# Nanobody mutations against ribosomal protein uS8

The target was small ribosomal subunit protein uS8 from Candidatus Woykebacteria.

Target sequence: MISDPIADMLTTIKNGYMAKKEVVRVPSSEFKKKLLKKLVDLEYIKSVIVDDSGKKIDIELLYRNSSPGIVRVKRISKPSLRVYVSKKRLPKVSLLSTIILSTPAGLLTAFEARGKGVGGEVICEVW

Starting nanobody, numbered sequentially along the chain: DVQLVESGGGLVQPGGSLRLSCAASGDISSILAMGWYRQAPGKQRELVATIFVTGATYYADSVKGRFTISRDNAKNTVYLQMNSLRPEDTAVYYCNAAKPLEGLDAKNYWGQGTLVTVSS

In silico complex, binder last:
């Protein structure tokens, strides 16, 4: 039984990095595509492509001088306990990590959400 | 348009080896990944191996350690070296090339397939 597909994907990516894999493969969904696109744009992963069937996503992992693009992930809002914040309670922006929110304006980092003046569901933090 | 021409299939005894080739031609400049799929009689087509333009590879668990995918960029050709072949590897093998589309979707191109038979 899969109860948190987003957490499962983030774990697969982290485990792929820990195992020094070049590519990992996860089941596809529209939300996963959006989150993965964001991670590519932020350079936490190298590239992503959905396979011919539309059911699987291939994720090319990013290494810089053998250093993984992601060293840690934290799933914040979960199906068992959703976490929402208003614009006034947005997490502080860190130079060491990225917090990603789902907002009415799409998936945004905490930095972007602050600039746009929106709050949302706090999806995850990646390092 | 991308054209994919496969070669190298045939009949081989268990424990033997084959090397499949897939030559790509046409509008190939935006291909992100190429790979091999296989389909045995009565089964769904399954991924065997993928190679990205960067050289990054992925292998299905059933072929890890026995099959190697590689790419010759000068010839625009992808190879699948199949070692230690087993009867369960018997299938039609298809070359695939994927071009990215917007939203992470892909346009896929397929070869005609080449039959590999592993017979004891």
């Amino acid at each position: 039984m899969i109860s948190d597909p987003i957490a499962d994907m983030l774990t697969t990516i982290k485990n792929g990095y820990m195992a020094k894999k070049e590519v990992v493969r996860v089941p596809s969904s529209e939300f996963k595509k959006k989150l993965l696109k964001k991670l590519v744009d932020l350079e936490y992963i190298k590239s992503v492509i959905v396979d011919d069937s539309g059911k699987k996503i291939d994720i090319e992992l990013l290494y810089r001088n053998s250093s993984p693009g992601i060293v840690r992930v934290k799933r914040i809002s979960k199906p068992s306990l959703r976490v929402y914040v208003s614009k006034k309670r947005l997490p502080k922006v860190s130079l060491l990590s990225t917090i990603i929110l789902s907002t009415p304006a799409g998936l945004l980092t905490a930095f972007e959400a602050r600039g746009k003046g929106v709050g949302g569901e706090v999806i995850c933090e990646v390092w | 348009d991308v054209q994919l021409v496969e070669s190298g299939g045939g009949l081989v005894q268990p424990g033997g080896s084959l090397r499949l080739s897939c030559a790509a031609s046409g509008d190939i400049s935006s291909i992100l990944a190429m790979g091999w799929y296989r389909q045995a009689p009565g089964k769904q087509r399954e991924l065997v191996a993928t190679i990205f333009v960067t050289g990054a590879t992925y292998y299905a668990d059933s072929v890890k350690g026995r099959f190697t995918i590689s790419r010759d960029n000068a010839k625009n050709t992808v190879y699948l070296q199949m070692n230690s072949l087993r009867p369960e590897d018997t299938a039609v093998y298809y070359c695939n090339a994927a071009k990215p589309l917007e939203g992470l979707d892909a346009k896929n191109y397929w070869g005609q397939g080449t039959l590999v038979t592993v017979s004891s």

All structures and binding outcomes here are computed predictions, and none was checked by experiment.

## 1. Pro100Leu

Pro100Leu, in the nanobody's CDR3, was predicted to weaken binding sharply. The proline had made no steady contact with the target, yet the mutant could not be placed reliably. Lost contacts cannot explain this, but proline restricts the backbone and may have held the loop in shape. The starting design remained the parent.

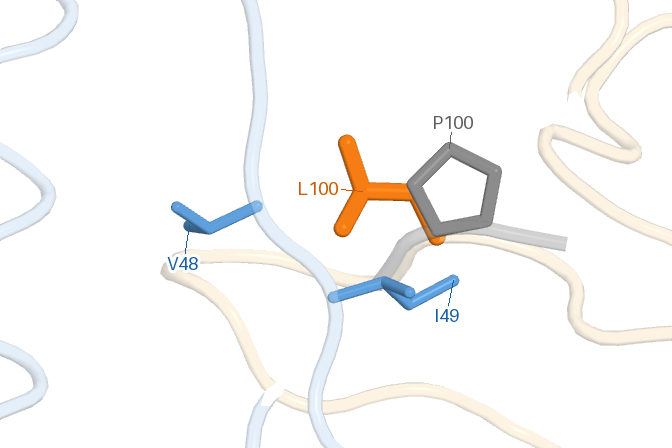
Pro100Leu near target Val48 and Ile49, with the old side chain gray, the new one orange and target residues blue. These views use one predicted model apiece and draw its polar contacts as dashes; the discussion ignores those that don't recur across predictions.

## 2. Tyr58Asn

In CDR2, Tyr58Asn was predicted to make binding much weaker. The tyrosine had rested against Val23 and Arg25 on a target strand, and the mutant had no dependable binding pose. An aromatic ring can cover both a valine and the long stem of an arginine, which a small polar amide probably could not. Tyrosine stayed.

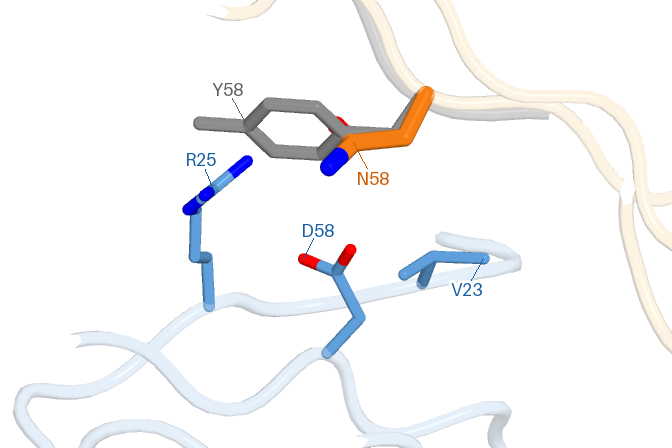
Tyr58Asn with target Val23, Arg25 and Asp58.

## 3. Gly55Leu

Predicted binding was essentially unchanged by Gly55Leu. Glycine and leucine alike only grazed target Glu22 from this CDR2 position, so the added hydrophobic bulk apparently found nothing to cover. The parent was retained.

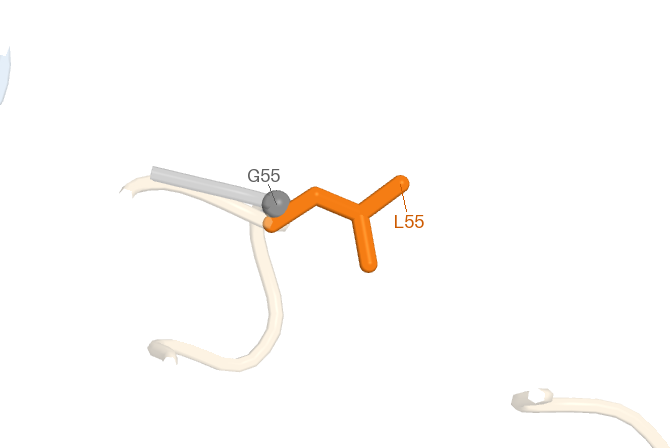
Gly55Leu, with no target residue near enough to be drawn.

## 4. Asn108Lys

Asn108Lys was predicted to weaken binding severely. The CDR3 asparagine had packed against Asp52 in a target loop and formed a hydrogen bond with it, whereas the lysine mutant gave no trustworthy pose. A positive charge might seem suited to an aspartate, but lysine may have been too long for such a close contact. The mutation was dropped.

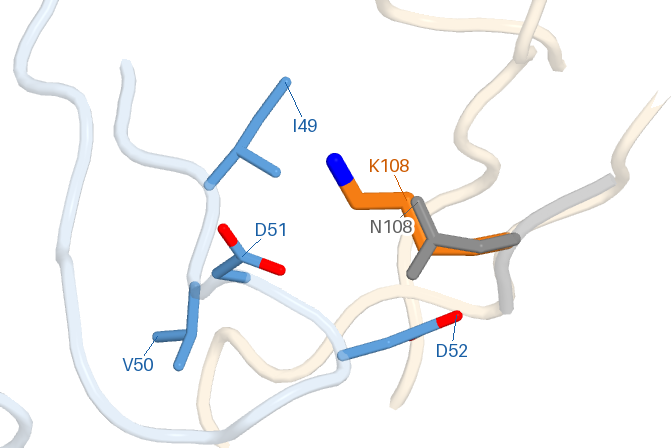
Asn108Lys beside target Ile49, Val50, Asp51 and Asp52.

## 5. Leu104Val

Leu104Val, also in CDR3, was predicted to strengthen binding greatly. The leucine had lain against Lys33 and Lys37 of a target helix and Val48 of a strand, while its backbone hydrogen-bonded to that of target Val50. Valine preserved all of this and added packing against Val50.

The shorter side chain may have fitted more snugly between helix and strand. Valine also favors an extended backbone, which could have supported the hydrogen bond. This mutant became the parent.

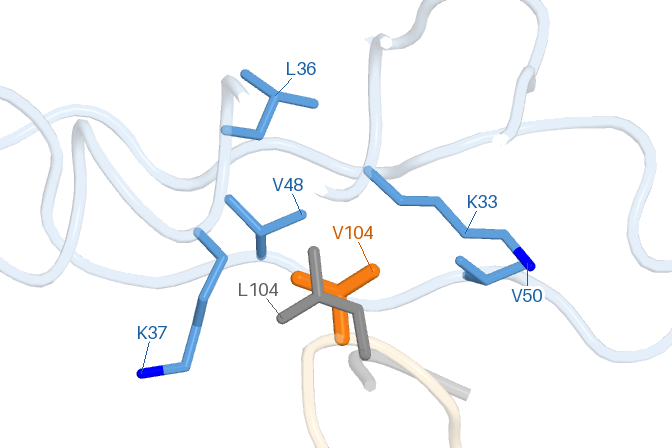
Leu104Val among target Lys33, Leu36, Lys37, Val48 and Val50.

## 6. Ala33Val

The CDR1 mutation Ala33Val was predicted to strengthen binding. Alanine had no consistent target contact, and valine just reached target Ile49. So light a touch hardly explains the gain, although the extra methyl groups may have filled space near the isoleucine or steadied the nanobody's own loops. The new parent carried both Val33 and Val104.

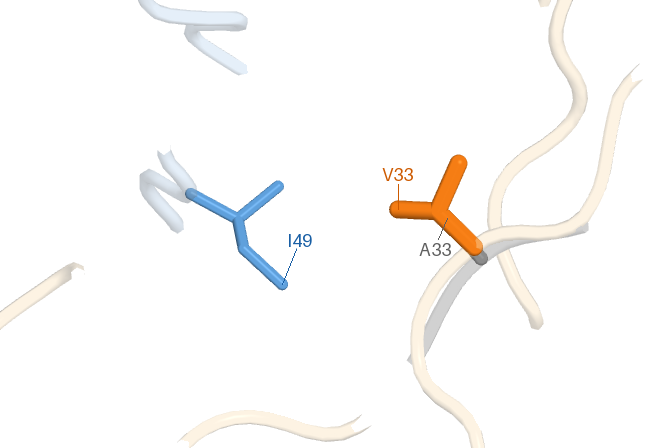
Ala33Val next to target Ile49.

## 7. Thr54Ser

Thr54Ser left predicted binding about where it was. The CDR2 threonine had both packed against target Glu60 and hydrogen-bonded to it, and serine kept only the hydrogen bond. This suggested that the hydroxyl mattered more than the methyl group. With nothing gained, threonine was kept.

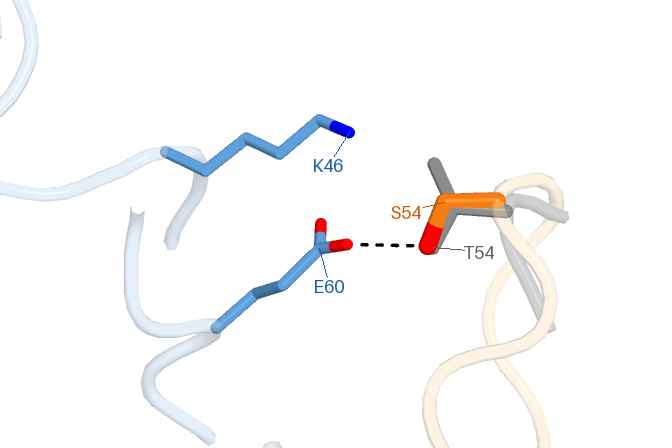
Thr54Ser with target Lys46 and Glu60.

## 8. Leu32Phe

Binding was predicted to weaken with Leu32Phe in CDR1. Leucine had packed on target Ile49, and phenylalanine touched both Ile49 and Ser47. The wider contact did not help, perhaps because a rigid ring fitted the strand less comfortably or covered a polar serine without offering it a hydrogen bond. Leucine remained.

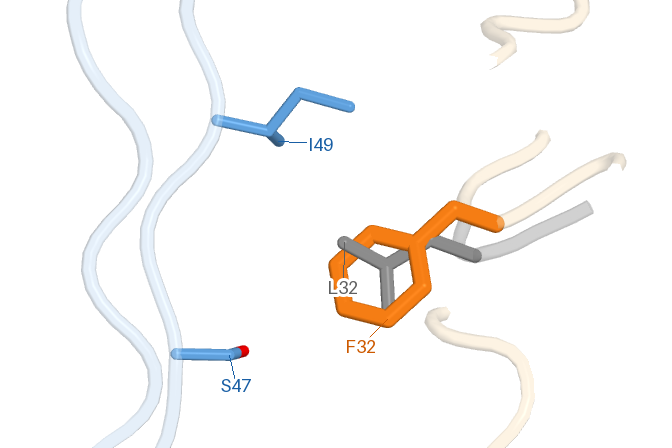
Leu32Phe against target Ser47 and Ile49.

## 9. Phe52Met

Phe52Met was predicted to weaken binding substantially. The CDR2 phenylalanine had spanned Val23, Ile49, Asp58 and Glu60 across the target's strands, but methionine reached only Glu60. Hydrophobic character alone was evidently insufficient, and a broad, flat ring seemed necessary to cover this surface. The mutation was not carried forward.

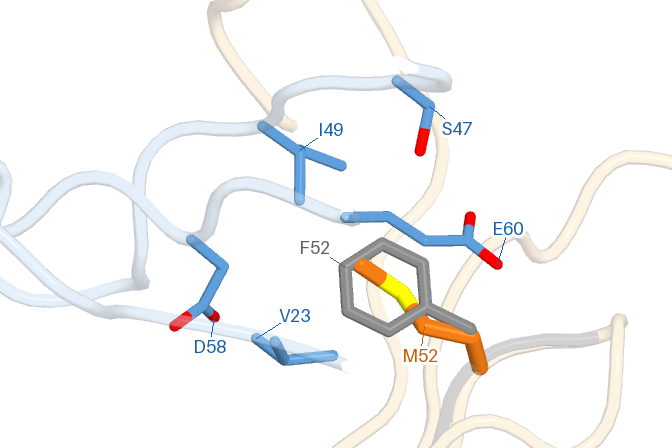
Phe52Met facing target Val23, Ser47, Ile49, Asp58 and Glu60.

## 10. Val53Asp

Val53Asp had no appreciable effect on predicted binding. Neither side chain made lasting contact with the target, despite lying between two CDR2 residues that did. The position probably faced away from the interface, leaving room for a charge. The parent kept its valine.

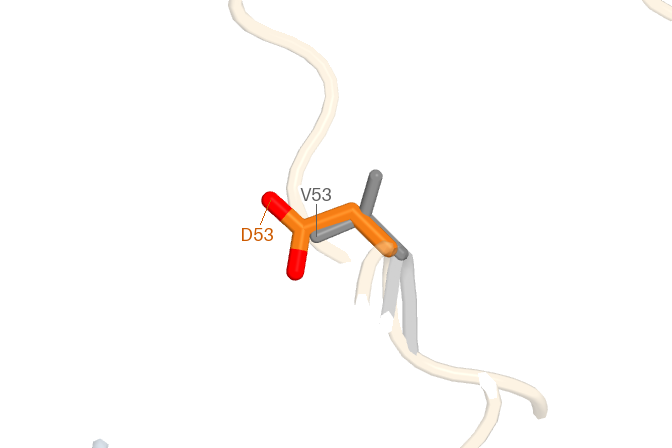
Val53Asp, with no target residue within drawing range.

## 11. Val104Trp

Val104Trp was predicted to weaken binding. Tryptophan retained the backbone hydrogen bond to target Val50 and the packing on Lys33, Lys37 and Val48. It also reached target Val40 and hydrogen-bonded to the backbone of Lys33, but no longer packed on Val50.

Valine was the only one of the three residues tried here to pack against Val50, and it fared best. A compact fit near the strand therefore seemed more valuable than extra reach, and Val104 stayed.

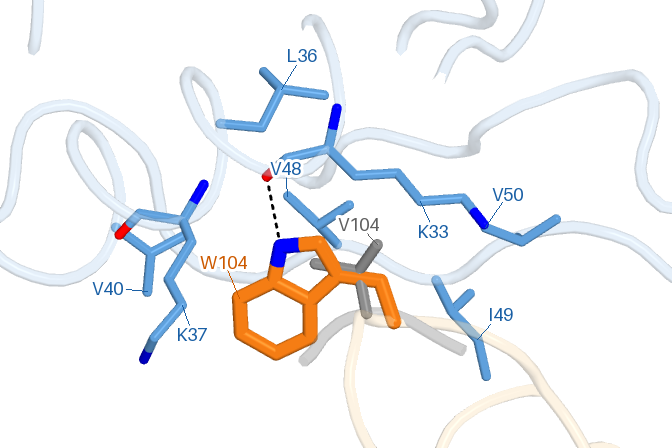
Val104Trp among target Lys33, Lys37, Val40, Val48 and Val50.

## 12. Asp105Asn

With Asp105Asn, binding was predicted to stay much the same. The CDR3 aspartate had formed a salt bridge with target Lys33, and asparagine replaced it with a hydrogen bond. A neutral polar partner apparently served the lysine equally well, as can happen where water screens surface charges. The parent was left as it was.

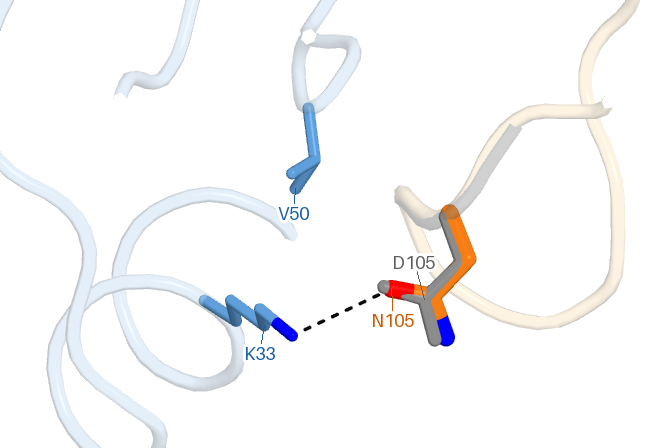
Asp105Asn with target Lys33 and Val50.

## 13. Phe52Trp

Phe52Trp was predicted neither to strengthen nor to weaken binding noticeably. Tryptophan covered the same target residues as phenylalanine: Val23, Ile49, Asp58 and Glu60. Set against the methionine result, this supported a need for an aromatic face, with no benefit from a larger one. Phenylalanine was retained.

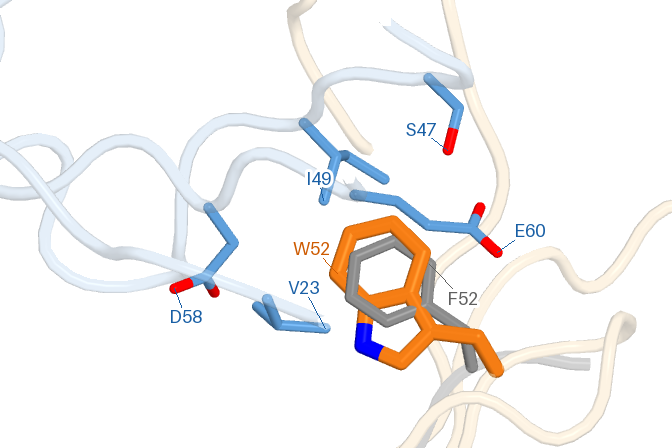
Phe52Trp over target Val23, Ser47, Ile49, Asp58 and Glu60.

## 14. Ala56Arg

Ala56Arg was predicted to weaken binding drastically. The CDR2 alanine had sat against target Glu22 and Glu60, and with arginine no convincing complex emerged. Although the glutamates offered opposite charges, the space that held a methyl group was probably too tight for so long a side chain. Alanine stayed in place.

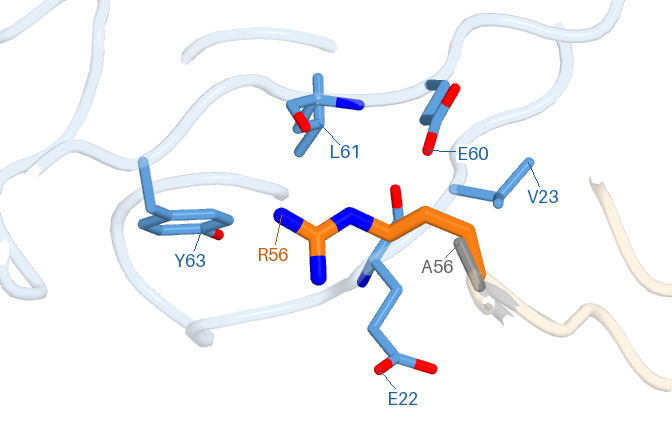
Ala56Arg laid onto the parent's pose, with target Glu22, Val23, Glu60, Leu61 and Tyr63.

## 15. Ala98Asn

At the base of CDR3, Ala98Asn was predicted to weaken binding. Alanine had brushed target Ile49, while asparagine brushed both Ile49 and Asp52. These faint contacts did not account for the loss, though an unpaired amide beside a hydrophobic residue may have been unfavorable. The mutation was set aside.

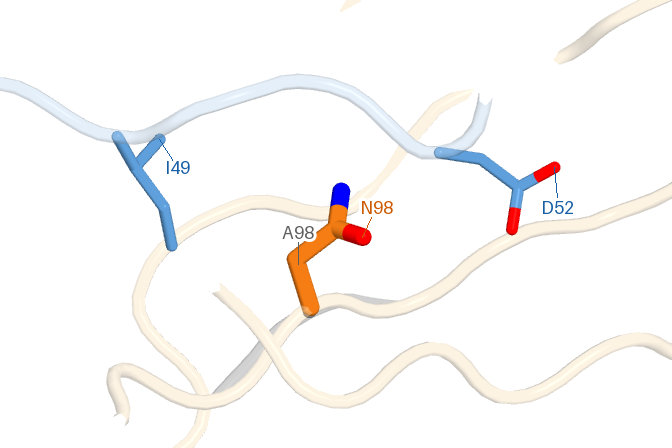
Ala98Asn near target Ile49 and Asp52.

## 16. Ala106Ile

Ala106Ile was predicted to leave binding far weaker. The CDR3 alanine had packed directly on target Ile49, and the mutant's position on the target was uncertain. A bulky branched side chain may have pushed the loop off the strand where nearby Val104 made its backbone hydrogen bond. The parent kept Ala106.

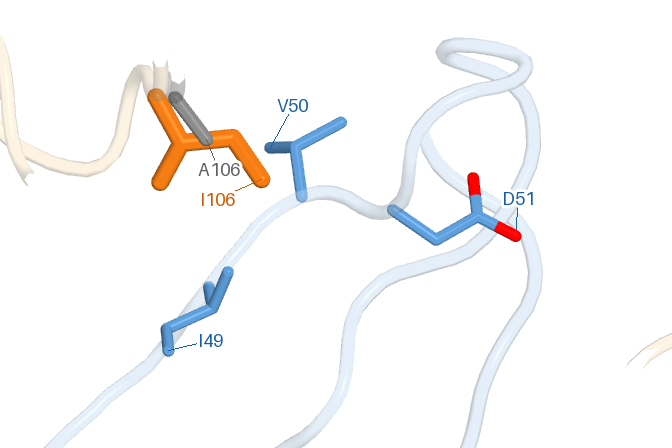
Ala106Ile beside target Ile49, Val50 and Asp51.

## 17. Thr54Pro

Thr54Pro was predicted to weaken binding greatly. Proline lost the hydrogen bond and packing that threonine had made with target Glu60, and only skimmed that residue and Lys46. Since serine had been tolerated, the missing hydroxyl was a likely cause, although proline could also have distorted CDR2. Threonine was again retained.

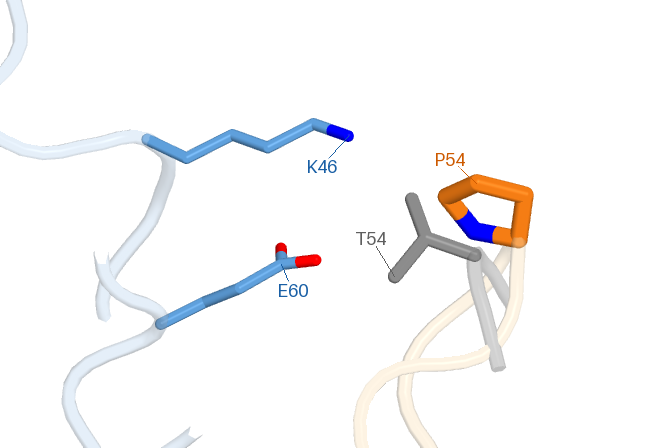
Thr54Pro near target Lys46 and Glu60.

## 18. Asn108Thr

Predicted binding held roughly steady with Asn108Thr. In this parent, the asparagine packed on target Asp52 without the hydrogen bond seen in the starting design. Threonine kept the packing and restored a hydrogen bond, to no clear benefit. Taken with the lysine result, this suggested that a compact side chain mattered more than the bond itself. The parent was unchanged.

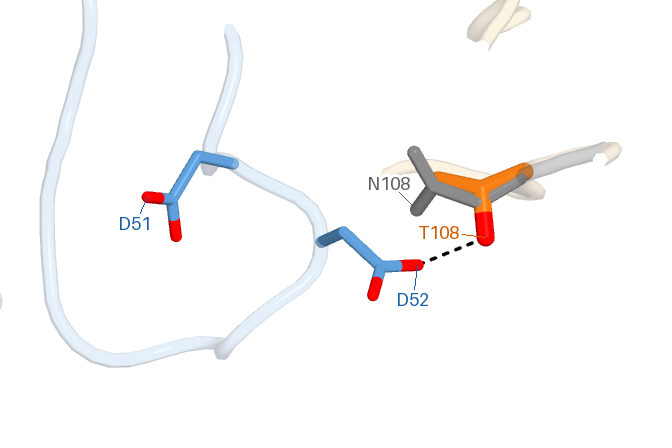
Asn108Thr with target Asp51 and Asp52.

## The final design

The best design combined Leu104Val and Ala33Val. It had a confidently modelled interface and was predicted to bind much more strongly than the starting nanobody.

Final sequence: DVQLVESGGGLVQPGGSLRLSCAASGDISSILVMGWYRQAPGKQRELVATIFVTGATYYADSVKGRFTISRDNAKNTVYLQMNSLRPEDTAVYYCNAAKPLEGVDAKNYWGQGTLVTVSS

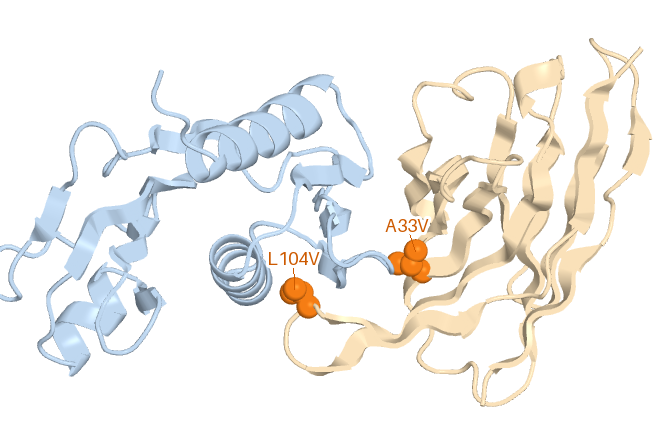
The final complex, with the target pale blue, the nanobody pale orange and the Ala33Val and Leu104Val side chains as orange spheres.

## What the predictions favor against uS8

On the target's strands, the predictions favored aromatic cover from CDR2: phenylalanine or tryptophan at nanobody position 52, and tyrosine at 58. Beside these, they favored a small hydroxyl-bearing residue at 54 for target Glu60 and alanine at 56. Nanobody Thr57, Leu47 and Trp110 contacted target Glu22, Arg25 and Asp52, respectively, but were never varied.

In CDR3, compact residues did best. Valine at 104 fitted between the target's helix and strand while keeping the backbone hydrogen bond to Val50. Aspartate or asparagine at 105 suited target Lys33, and asparagine or threonine at 108 suited target Asp52. Around target Ile49, the preferred nanobody residues were hydrophobic and modest in size: Leu32, Val33, Ala98 and Ala106.

The predictions argued against extra bulk at nanobody positions 32, 104 and 106, and against long positive side chains at 56 and 108, even with acidic target residues nearby. They also disfavored putting proline at 54 or replacing Pro100, which may have shaped CDR3. Positions 53 and 55 tolerated the mutations tried but offered no gain. Overall, a close fit appeared to count for more than additional contacts or complementary charge.